Target, a Cro/C1-type HTH DNA-binding domain-containing protein from an unclassified Arthrobacter (possibly one domain of it): MNKEPAQADNSADVEIADRIMHAMIVKGVNLKALSAETDISYSTLRRSLHQTRDDRRSFSIQELCRIAGALNTPASTLLPDDMAVRSAA

Starting design, an 84-residue minibinder: RIFSAEDLPQFEPQFAAFQERLRAFLASGGVSPEEKRDLIEDFEDFAYQAPFILRHTDDPGLRGLVRQMLDAIKKLADEVIERN

The predicted pose of the binder on its target:
């Protein structure tokens, strides 16, 4: 099955970061609050969410589940549509 | 991901609360370097969020609000940065 990938390299990481940023802004959760709720360090979150390039860090599955819980949203909402089809919330 | 006008009730109070934190710091006159650093970090977070919202909405009311609040917060944050 040869689907056009959505630039699977760092584009998936960018899309995940964008979806987390969107949810944070909608829910009124800043980086410090997210860090406290997820037990992920502030610098780790900033490196993953605020980076335009270079040192962007991918989130692990456990980290994504913690973030989804902190944002009160299914984890699948944080994934690109092609990855979300393969994931369970 | 598109922001809509129904997102305003979540966004606006957060900006207003941050404006009040900046004003309170300035009004205290006494400045902890730790509190100043925390405010600048939080300003950087807001300064990242505002352009992100602008890139993800075409709603002119939301765009106007976000620009207005960013401008107001930036003015206060510049005063905090200048405070020695």
């Amino acid at each position: 099955m040869n689907k056009e990938p959505a630039q699977a390299d760092n584009s998936a990481d960018v899309e995940i970061a964008d979806r987390i940023m969107h949810a944070m802004i909608v829910k009124g959760v800043n980086l410090k609050a997210l860090s406290a709720e997820t037990d992920i360090s502030y610098s780790t979150l900033r490196r993953s969410l605020h980076q335009t390039r270079d040192d962007r860090r991918s989130f692990s599955i456990q980290e994504l589940c913690r973030i989804a819980g902190a944002l009160n949203t299914p984890a699948s909402t944080l994934l690109p549509d092609d990855m979300a089809v393969r994931s369970a919330a | 991901r598109i922001f809509s006008a129904e997102d305003l009730p979540q966004f606006e109070p957060q900006f207003a609360a941050f404006q009040e934190r900046l004003r309170a710091f300035l009004a205290s006159g006494g400045v902890s370097p730790e509190e100043k650093r925390d405010l600048i970090e939080d300003f950087e977070d807001f300064a990242y969020q505002a352009p992100f919202i602008l890139r993800h909405t075409d709603d002119p009311g939301l765009r106007g609000l976000v620009r207005q609040m960013l401008d107001a917060i930036k003015k206060l944050a510049d005063e905090v940065i200048e405070r020695n």

The site ran along the target helix bearing Asp18, Met21, His22, Ile25 and Val26, through the Gly28 to Asn30 loop, and on to Leu31, Lys32, Tyr42, Arg46, Leu49 and His50. The binder faced it with its N-terminal loop and first two helices. All structures and binding outcomes here were computed, and none came from an assay. Each mutant was compared with the parent, meaning the best design up to that point.

Bearing the p.Gln10Gly change, the binder was predicted to bind the target more strongly. Gln10, in helix 1, had rested against the target's Val26. Glycine gave that up and formed a backbone-to-backbone hydrogen bond with the target's Gly28, while binder Phe52 lost touch with His22. Dropping the side chain may have let the two main chains approach more closely. This mutant became the parent.

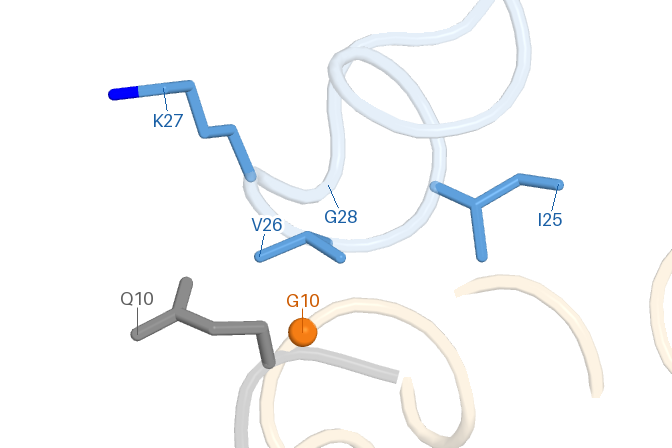
Close-up of p.Gln10Gly, with the old side chain in gray, the new residue in orange, and target Ile25, Val26, Lys27 and Gly28 in blue. The close-ups each come from a single predicted structure, whose polar contacts are dashed; some don't hold up in repeat predictions, and the text doesn't count them.

Next p.Asp38Ser was examined, and predicted binding was essentially unaffected. In this parent, Asp38 of helix 2 only grazed the target's Lys32, and serine did the same, so the charge was probably contributing little. The change was not kept.

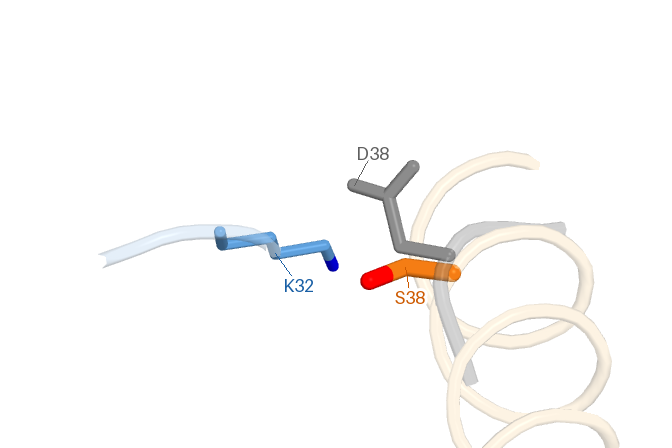
Position 38 with p.Asp38Ser, beside target Lys32.

When it came to p.Glu44Ser with p.His56Asn, modelled binding got much worse. Both sat in helix 2, where Glu44 had formed a salt bridge with the target's Arg46 and His56 had brushed Asp18. Neither replacement held a steady contact, and the Gly10 hydrogen bond disappeared too. The lost charge pair is the obvious suspect, but neither change was tested alone.

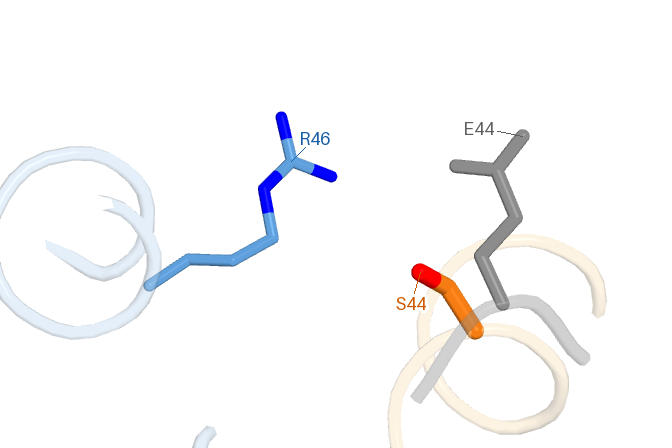
The p.Glu44Ser change, shown with target Arg46.

Carrying p.Phe11Arg and p.His56Phe, the binder was predicted to bind far less strongly, and it could not be placed on the target with confidence. Phe11 of helix 1 had lain against the target's Ile25, whereas His56 hardly reached Asp18. A charged arginine is a poor partner for an aliphatic surface, which could explain the result, though the phenylalanine at 56 may have shared the blame.

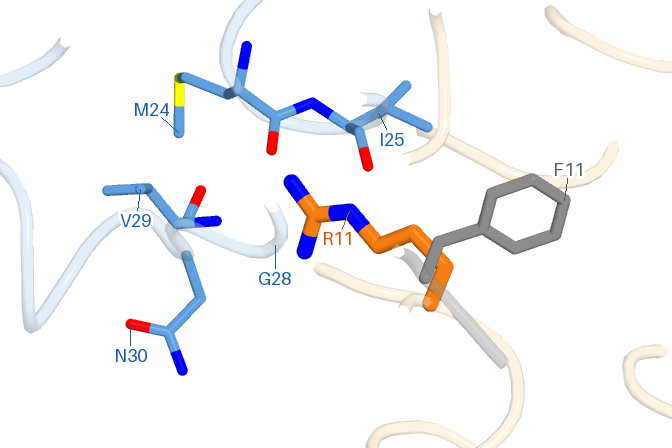
The p.Phe11Arg mutant laid onto the parent's pose, near target Met24, Ile25, Gly28, Val29 and Asn30.

The pair p.Asp45Leu and p.Gln49Ile was examined next. Predicted binding was greatly diminished, again with no reliable docked arrangement. In the parent's helix 2, Asp45 hydrogen-bonded to the target's Tyr42 and paired with Arg46, while Gln49 leaned on Ile25. Two hydrocarbon side chains could offer neither charge nor hydrogen bonds, which plausibly mattered on this partly polar surface.

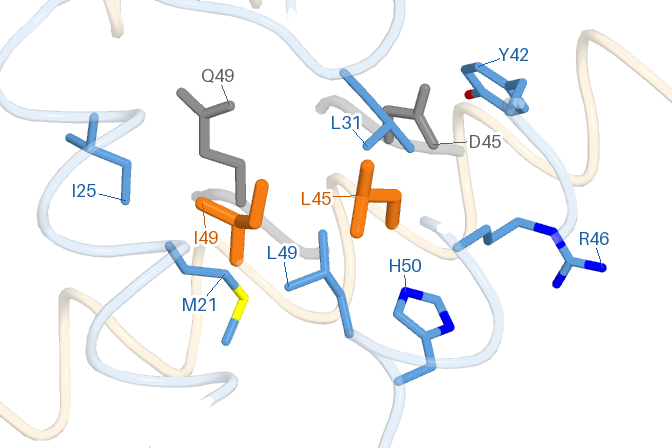
The p.Asp45Leu and p.Gln49Ile changes among target Met21, Ile25, Leu31, Tyr42, Arg46, Leu49 and His50.

As for p.Phe3Asn, computed binding got much worse. From the N-terminal loop, Phe3 had covered the target's His22, Ile25 and Val26, but asparagine found no lasting contact. Binder Ile2, Leu8 and Pro9 took up those three residues respectively, while Arg1 left His22 and the Gly10 hydrogen bond broke. A small polar amide apparently could not anchor the loop as the ring had.

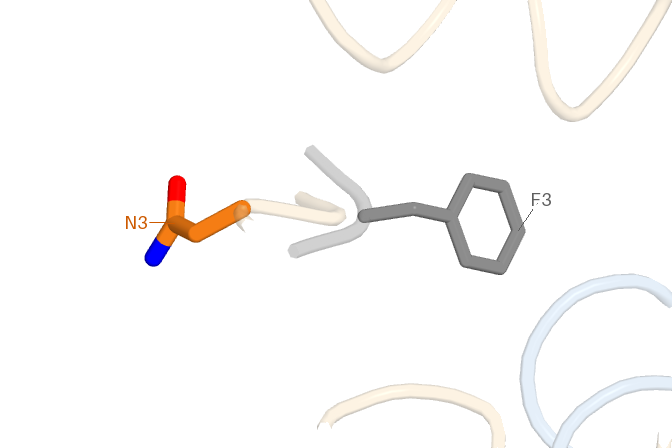
Close-up of p.Phe3Asn, with the parent laid onto the mutant's pose and no target residue near enough to draw.

With p.Ile2Ser and p.Asp42Ala, the binder was expected to bind less strongly. Ile2 had only skimmed the target's His22, and Ser2 reached it through a backbone hydrogen bond. Binder Glu44 also gained a hydrogen bond to the target's Tyr42. In helix 2, however, alanine erased the salt bridge from Asp42 to the target's Lys32. That loss may have outweighed the gains, although the two changes were not separated.

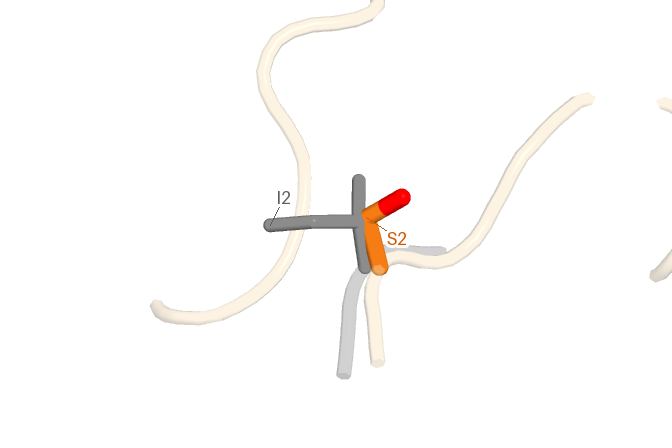
Close-up of p.Ile2Ser, with no target residue within drawing range.

Then p.Pro13Arg and p.Gln14Leu were examined together, and predicted binding was enhanced. In helix 1, Pro13 had made no steady contact, and arginine just reached the target's Lys27. Gln14 had touched Gly28 and hydrogen-bonded to its backbone, whereas leucine settled against Asn30.

The Gly10 hydrogen bond and the contact between Phe3 and Val26 were lost, but two hydrogen bonds appeared: from the Phe11 backbone to the target's Ile25 backbone, and from Gln49 to the target's Val29 backbone. Helix 1 seems to have reseated itself, whether through the leucine, the removal of proline or both. This mutant, still carrying Gly10, became the parent.

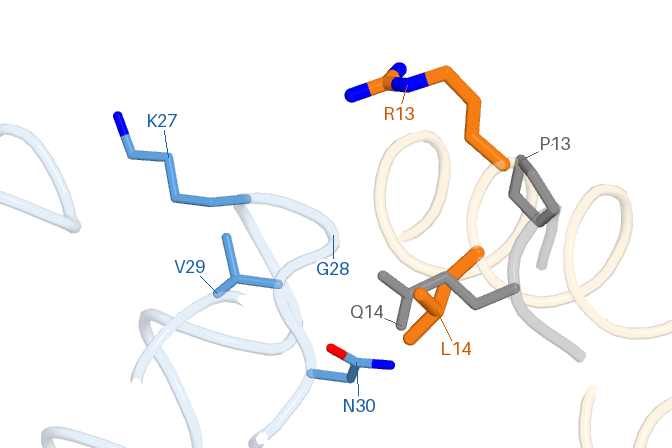
The p.Gln14Leu and p.Pro13Arg changes next to target Lys27, Gly28, Val29 and Asn30.

When it came to p.Phe3Val with p.Asp38Ser, predicted binding got much worse. Valine barely reached the target's His22 and no longer covered Ile25. In this parent Asp38 had a salt bridge to Lys32, which serine traded for a hydrogen bond while keeping the backbone one. Binder Arg21 also came close to the like-charged Lys32. The shrunken side chain at 3 looks the likelier cause, but the earlier neutral result for Ser38 came from a parent without that bridge.

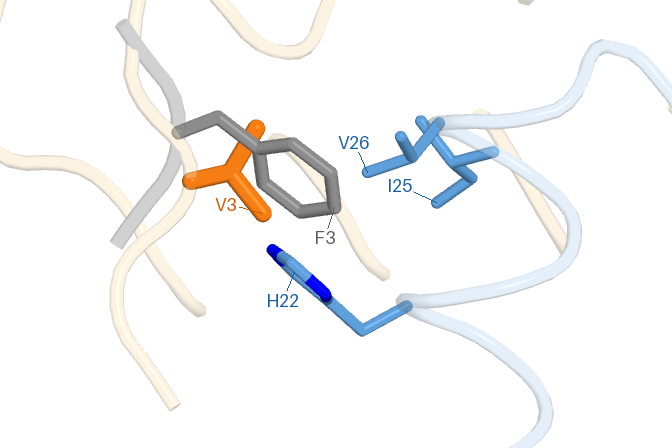
The p.Phe3Val change facing target His22, Ile25 and Val26.

Bearing p.Glu6Lys and p.Gln49Lys, the binder was predicted to bind far less strongly. Position 6, in helix 1, had no stable target contact either way. Lys49 kept the glutamine's contacts with the target's Ile25 and Val29 and added Met21, but the binder shifted, with Arg1 leaving His22 and Asp7 leaving Val26. Extra positive charge may have been unwelcome at a site lined with lysines and arginines.

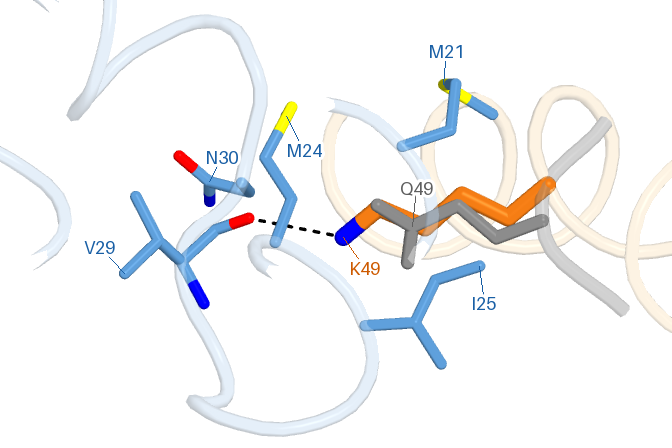
Position 49 with p.Gln49Lys, near target Met21, Met24, Ile25, Val29 and Asn30.

Next came p.Glu12Asn with p.Arg21His, and modelled binding was sharply diminished. Neither original helix 1 residue held a steady target contact, nor did Asn12, and His21 only grazed the target's Lys32. Elsewhere, binder Asp45 gained a hydrogen bond to the target's Tyr42 and Arg1 slipped off His22. These small differences do not explain so large a drop.

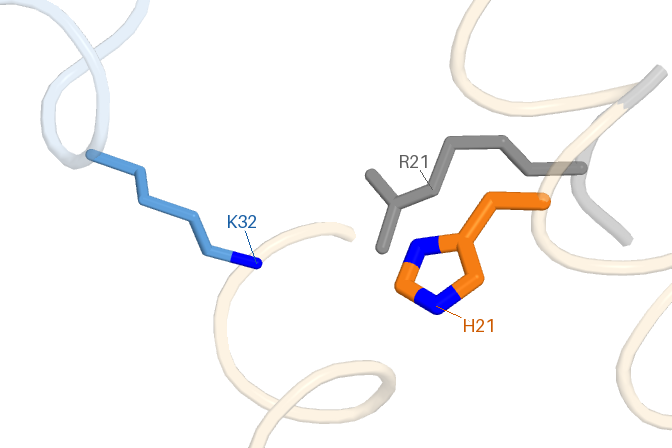
The p.Arg21His change alongside target Lys32.

For p.Gln49Lys on its own, predicted binding got worse. Lysine retained the hydrogen bond to the target's Val29 backbone and spread over Met21 and Met24 as well as Ile25. Meanwhile binder Tyr48 lost Met21, and Glu41 stopped resting against Lys32. Setting a charge among hydrophobic residues probably cost more than the added contact returned. The drop was smaller than with p.Glu6Lys present, suggesting that change had done harm too.

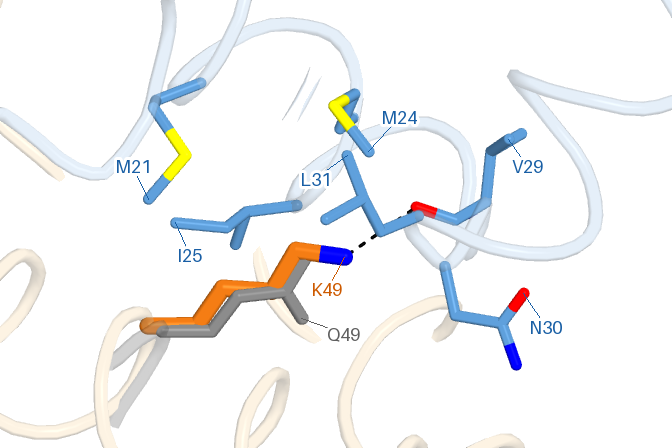
The lone p.Gln49Lys change among target Met21, Met24, Ile25, Val29, Asn30 and Leu31.

With p.Lys75Ala, the binder was expected to bind with about unchanged strength. Position 75 lay in helix 3, and neither residue there engaged the target, which fits the neutral outcome. The parent stayed as it was.

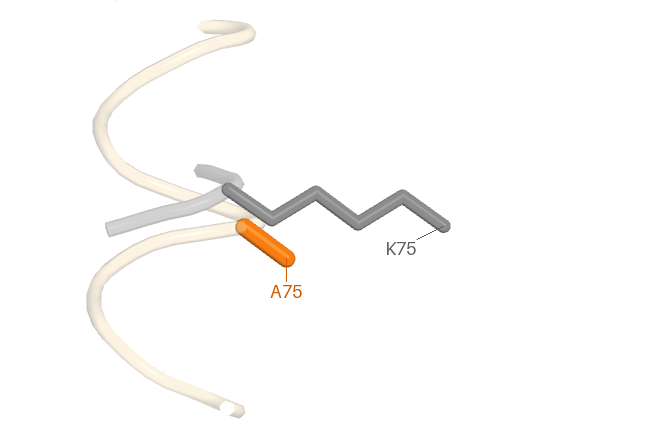
Close-up of p.Lys75Ala, with no target residue close enough to show.

Then p.Asp45Tyr was examined, and predicted binding was greatly diminished. In this parent, Asp45 nestled against the target's Asn30 and Leu31 and hydrogen-bonded to the Leu31 backbone. Tyrosine touched Met24 and Asn30 but lost that bond. Binder Glu41 also lost its salt bridge to Lys32, and Asp38 its backbone hydrogen bond there. The bulky ring likely disturbed the neighboring acids as well as removing a compact hydrogen-bond acceptor.

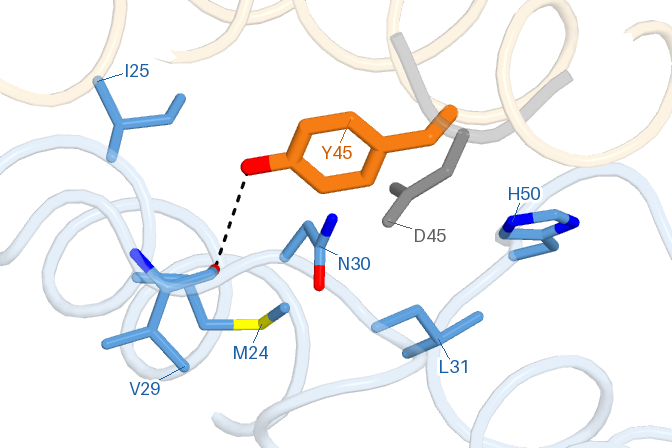
The p.Asp45Tyr change surrounded by target Met24, Ile25, Val29, Asn30, Leu31 and His50.

Turning to p.Arg1Ile with p.Phe3Val, computed binding got much worse. Arg1 had lain on the target's His22, close to the like-charged Arg19. Isoleucine removed that repulsion and touched Asp18, Arg19 and His22. Val3 again lost Ile25 and scarcely met His22, and new His22 contacts from binder Asp7 and Phe52 evidently did not compensate.

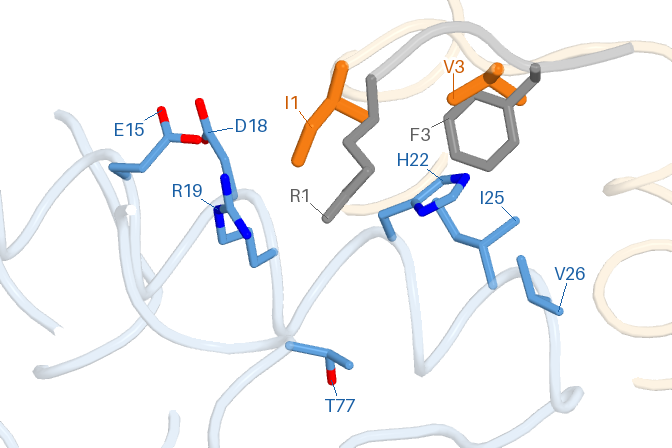
The p.Arg1Ile and p.Phe3Val changes with target Glu15, Asp18, Arg19, His22, Ile25, Val26 and Thr77.

Bearing p.Arg1Ile alone, the binder was predicted to bind less strongly. Isoleucine made the same three contacts, and nothing else changed. On paper that looks like an improvement, so the contacts do not account for the result. The milder drop did suggest that Val3 had added to the damage in the double mutant.

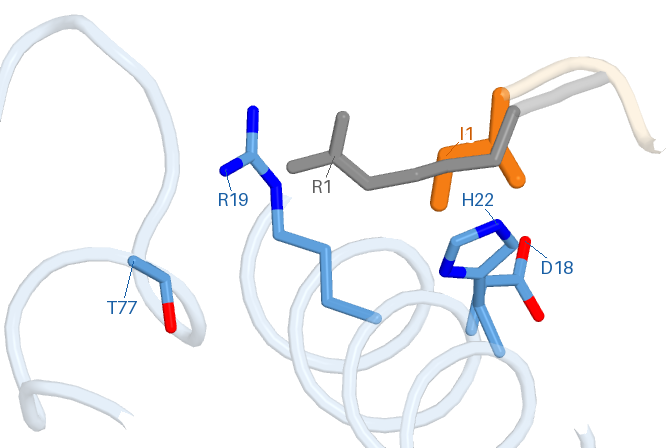
The lone p.Arg1Ile change near target Asp18, Arg19, His22 and Thr77.

Next p.Phe3His was examined, and modelled binding was strongly diminished. Histidine held neither of the phenylalanine's target partners, His22 and Ile25. Binder Ile2 and Phe52 moved onto His22, while Asp7 lost Val26. A ring by itself was apparently not enough, and taken with asparagine and valine, this pointed to a need for both size and hydrophobicity.

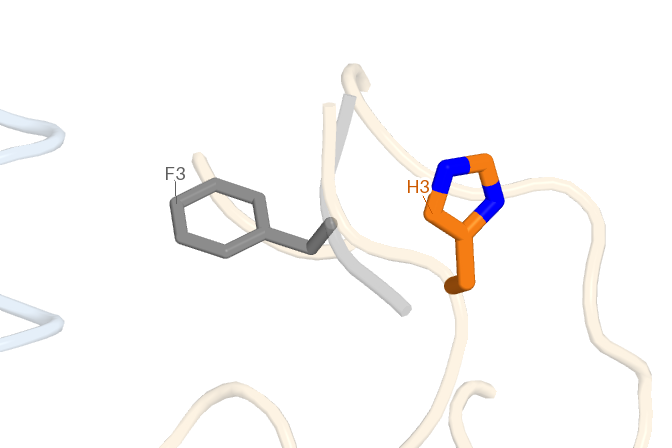
Close-up of p.Phe3His, with the parent laid onto the mutant's pose and no target residue in drawing range.

When it came to p.Asp7Glu, predicted binding got worse. Both acids sat against the target's Val26 from helix 1, and the only other difference was that binder Phe52 picked up His22. The contacts give no clear reason why one extra methylene hurt.

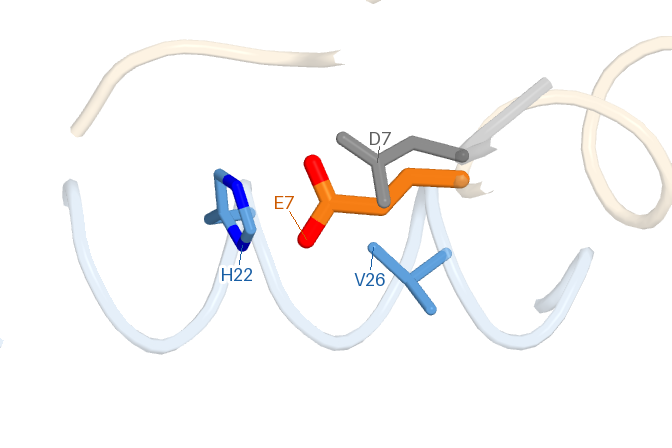
The p.Asp7Glu change beside target His22 and Val26.

Carrying p.Arg1Ile and p.Ile2Glu, the binder was predicted to bind far less strongly. Ile1 again met the target's Asp18, Arg19 and His22, and glutamate brushed His22 as lightly as Ile2 had. Since the drop exceeded that for p.Arg1Ile alone, Glu2 probably added a cost, though not one visible in the contacts.

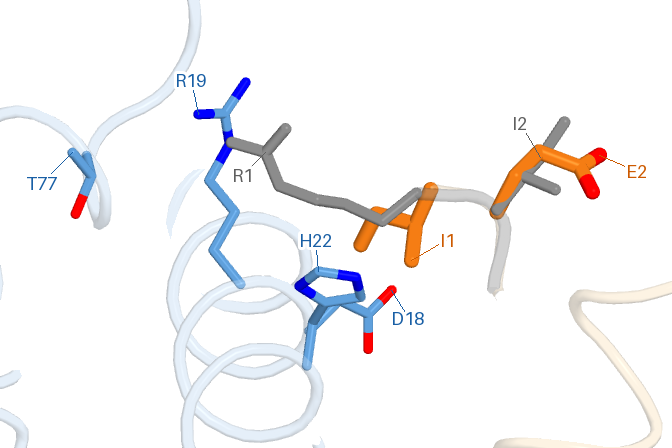
The p.Arg1Ile and p.Ile2Glu changes with target Asp18, Arg19, His22 and Thr77.

The best design overall carried p.Gln10Gly, p.Pro13Arg and p.Gln14Leu, all in helix 1. It was predicted to bind far better than the starting design, with a confidently modelled interface.

Final sequence: RIFSAEDLPGFERLFAAFQERLRAFLASGGVSPEEKRDLIEDFEDFAYQAPFILRHTDDPGLRGLVRQMLDAIKKLADEVIERN

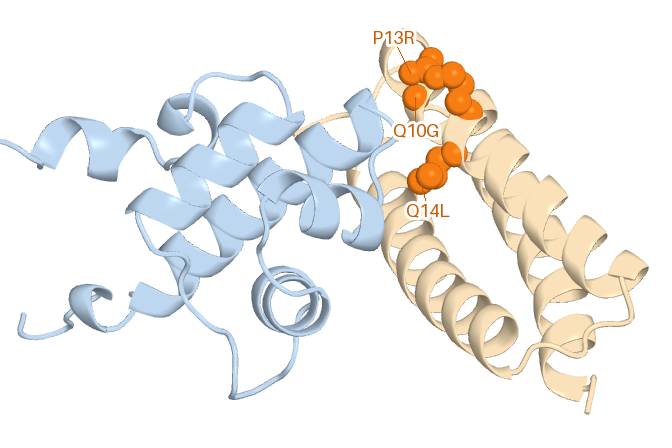
The whole final complex, with the target in pale blue, the binder in pale orange and the side chains that differ from the start as orange spheres.

For this target, the predictions favored hydrophobic cover around Ile25, supplied by binder Phe3, Phe11, Phe52 and Ile53, with Tyr48 on the target's Met21 and His50. Phe3 had the clearest evidence, since every smaller or more polar replacement came with a large predicted loss. Positions 48, 52 and 53 were never varied.

Around the target's Gly28 to Asn30 loop, the models favored Gly10 and the Arg13 and Leu14 pair, along with hydrogen bonds to the target backbone from the Phe11 main chain, a neutral Gln49 and a compact Asp45. They also favored an acidic face on helix 2, with Asp38, Glu41 and Asp42 around the target's Lys32 and Glu44 opposite Arg46. Of these, Asp38 was dispensable in an earlier parent, Glu41 was never varied, and Asp42 and Glu44 were each replaced only alongside another change.

The predictions argued against bulky hydrophobic residues at 45, lysine at 49, glutamate at 7 and isoleucine at 1. Adding contacts or removing an apparent charge repulsion did not by itself improve predicted binding.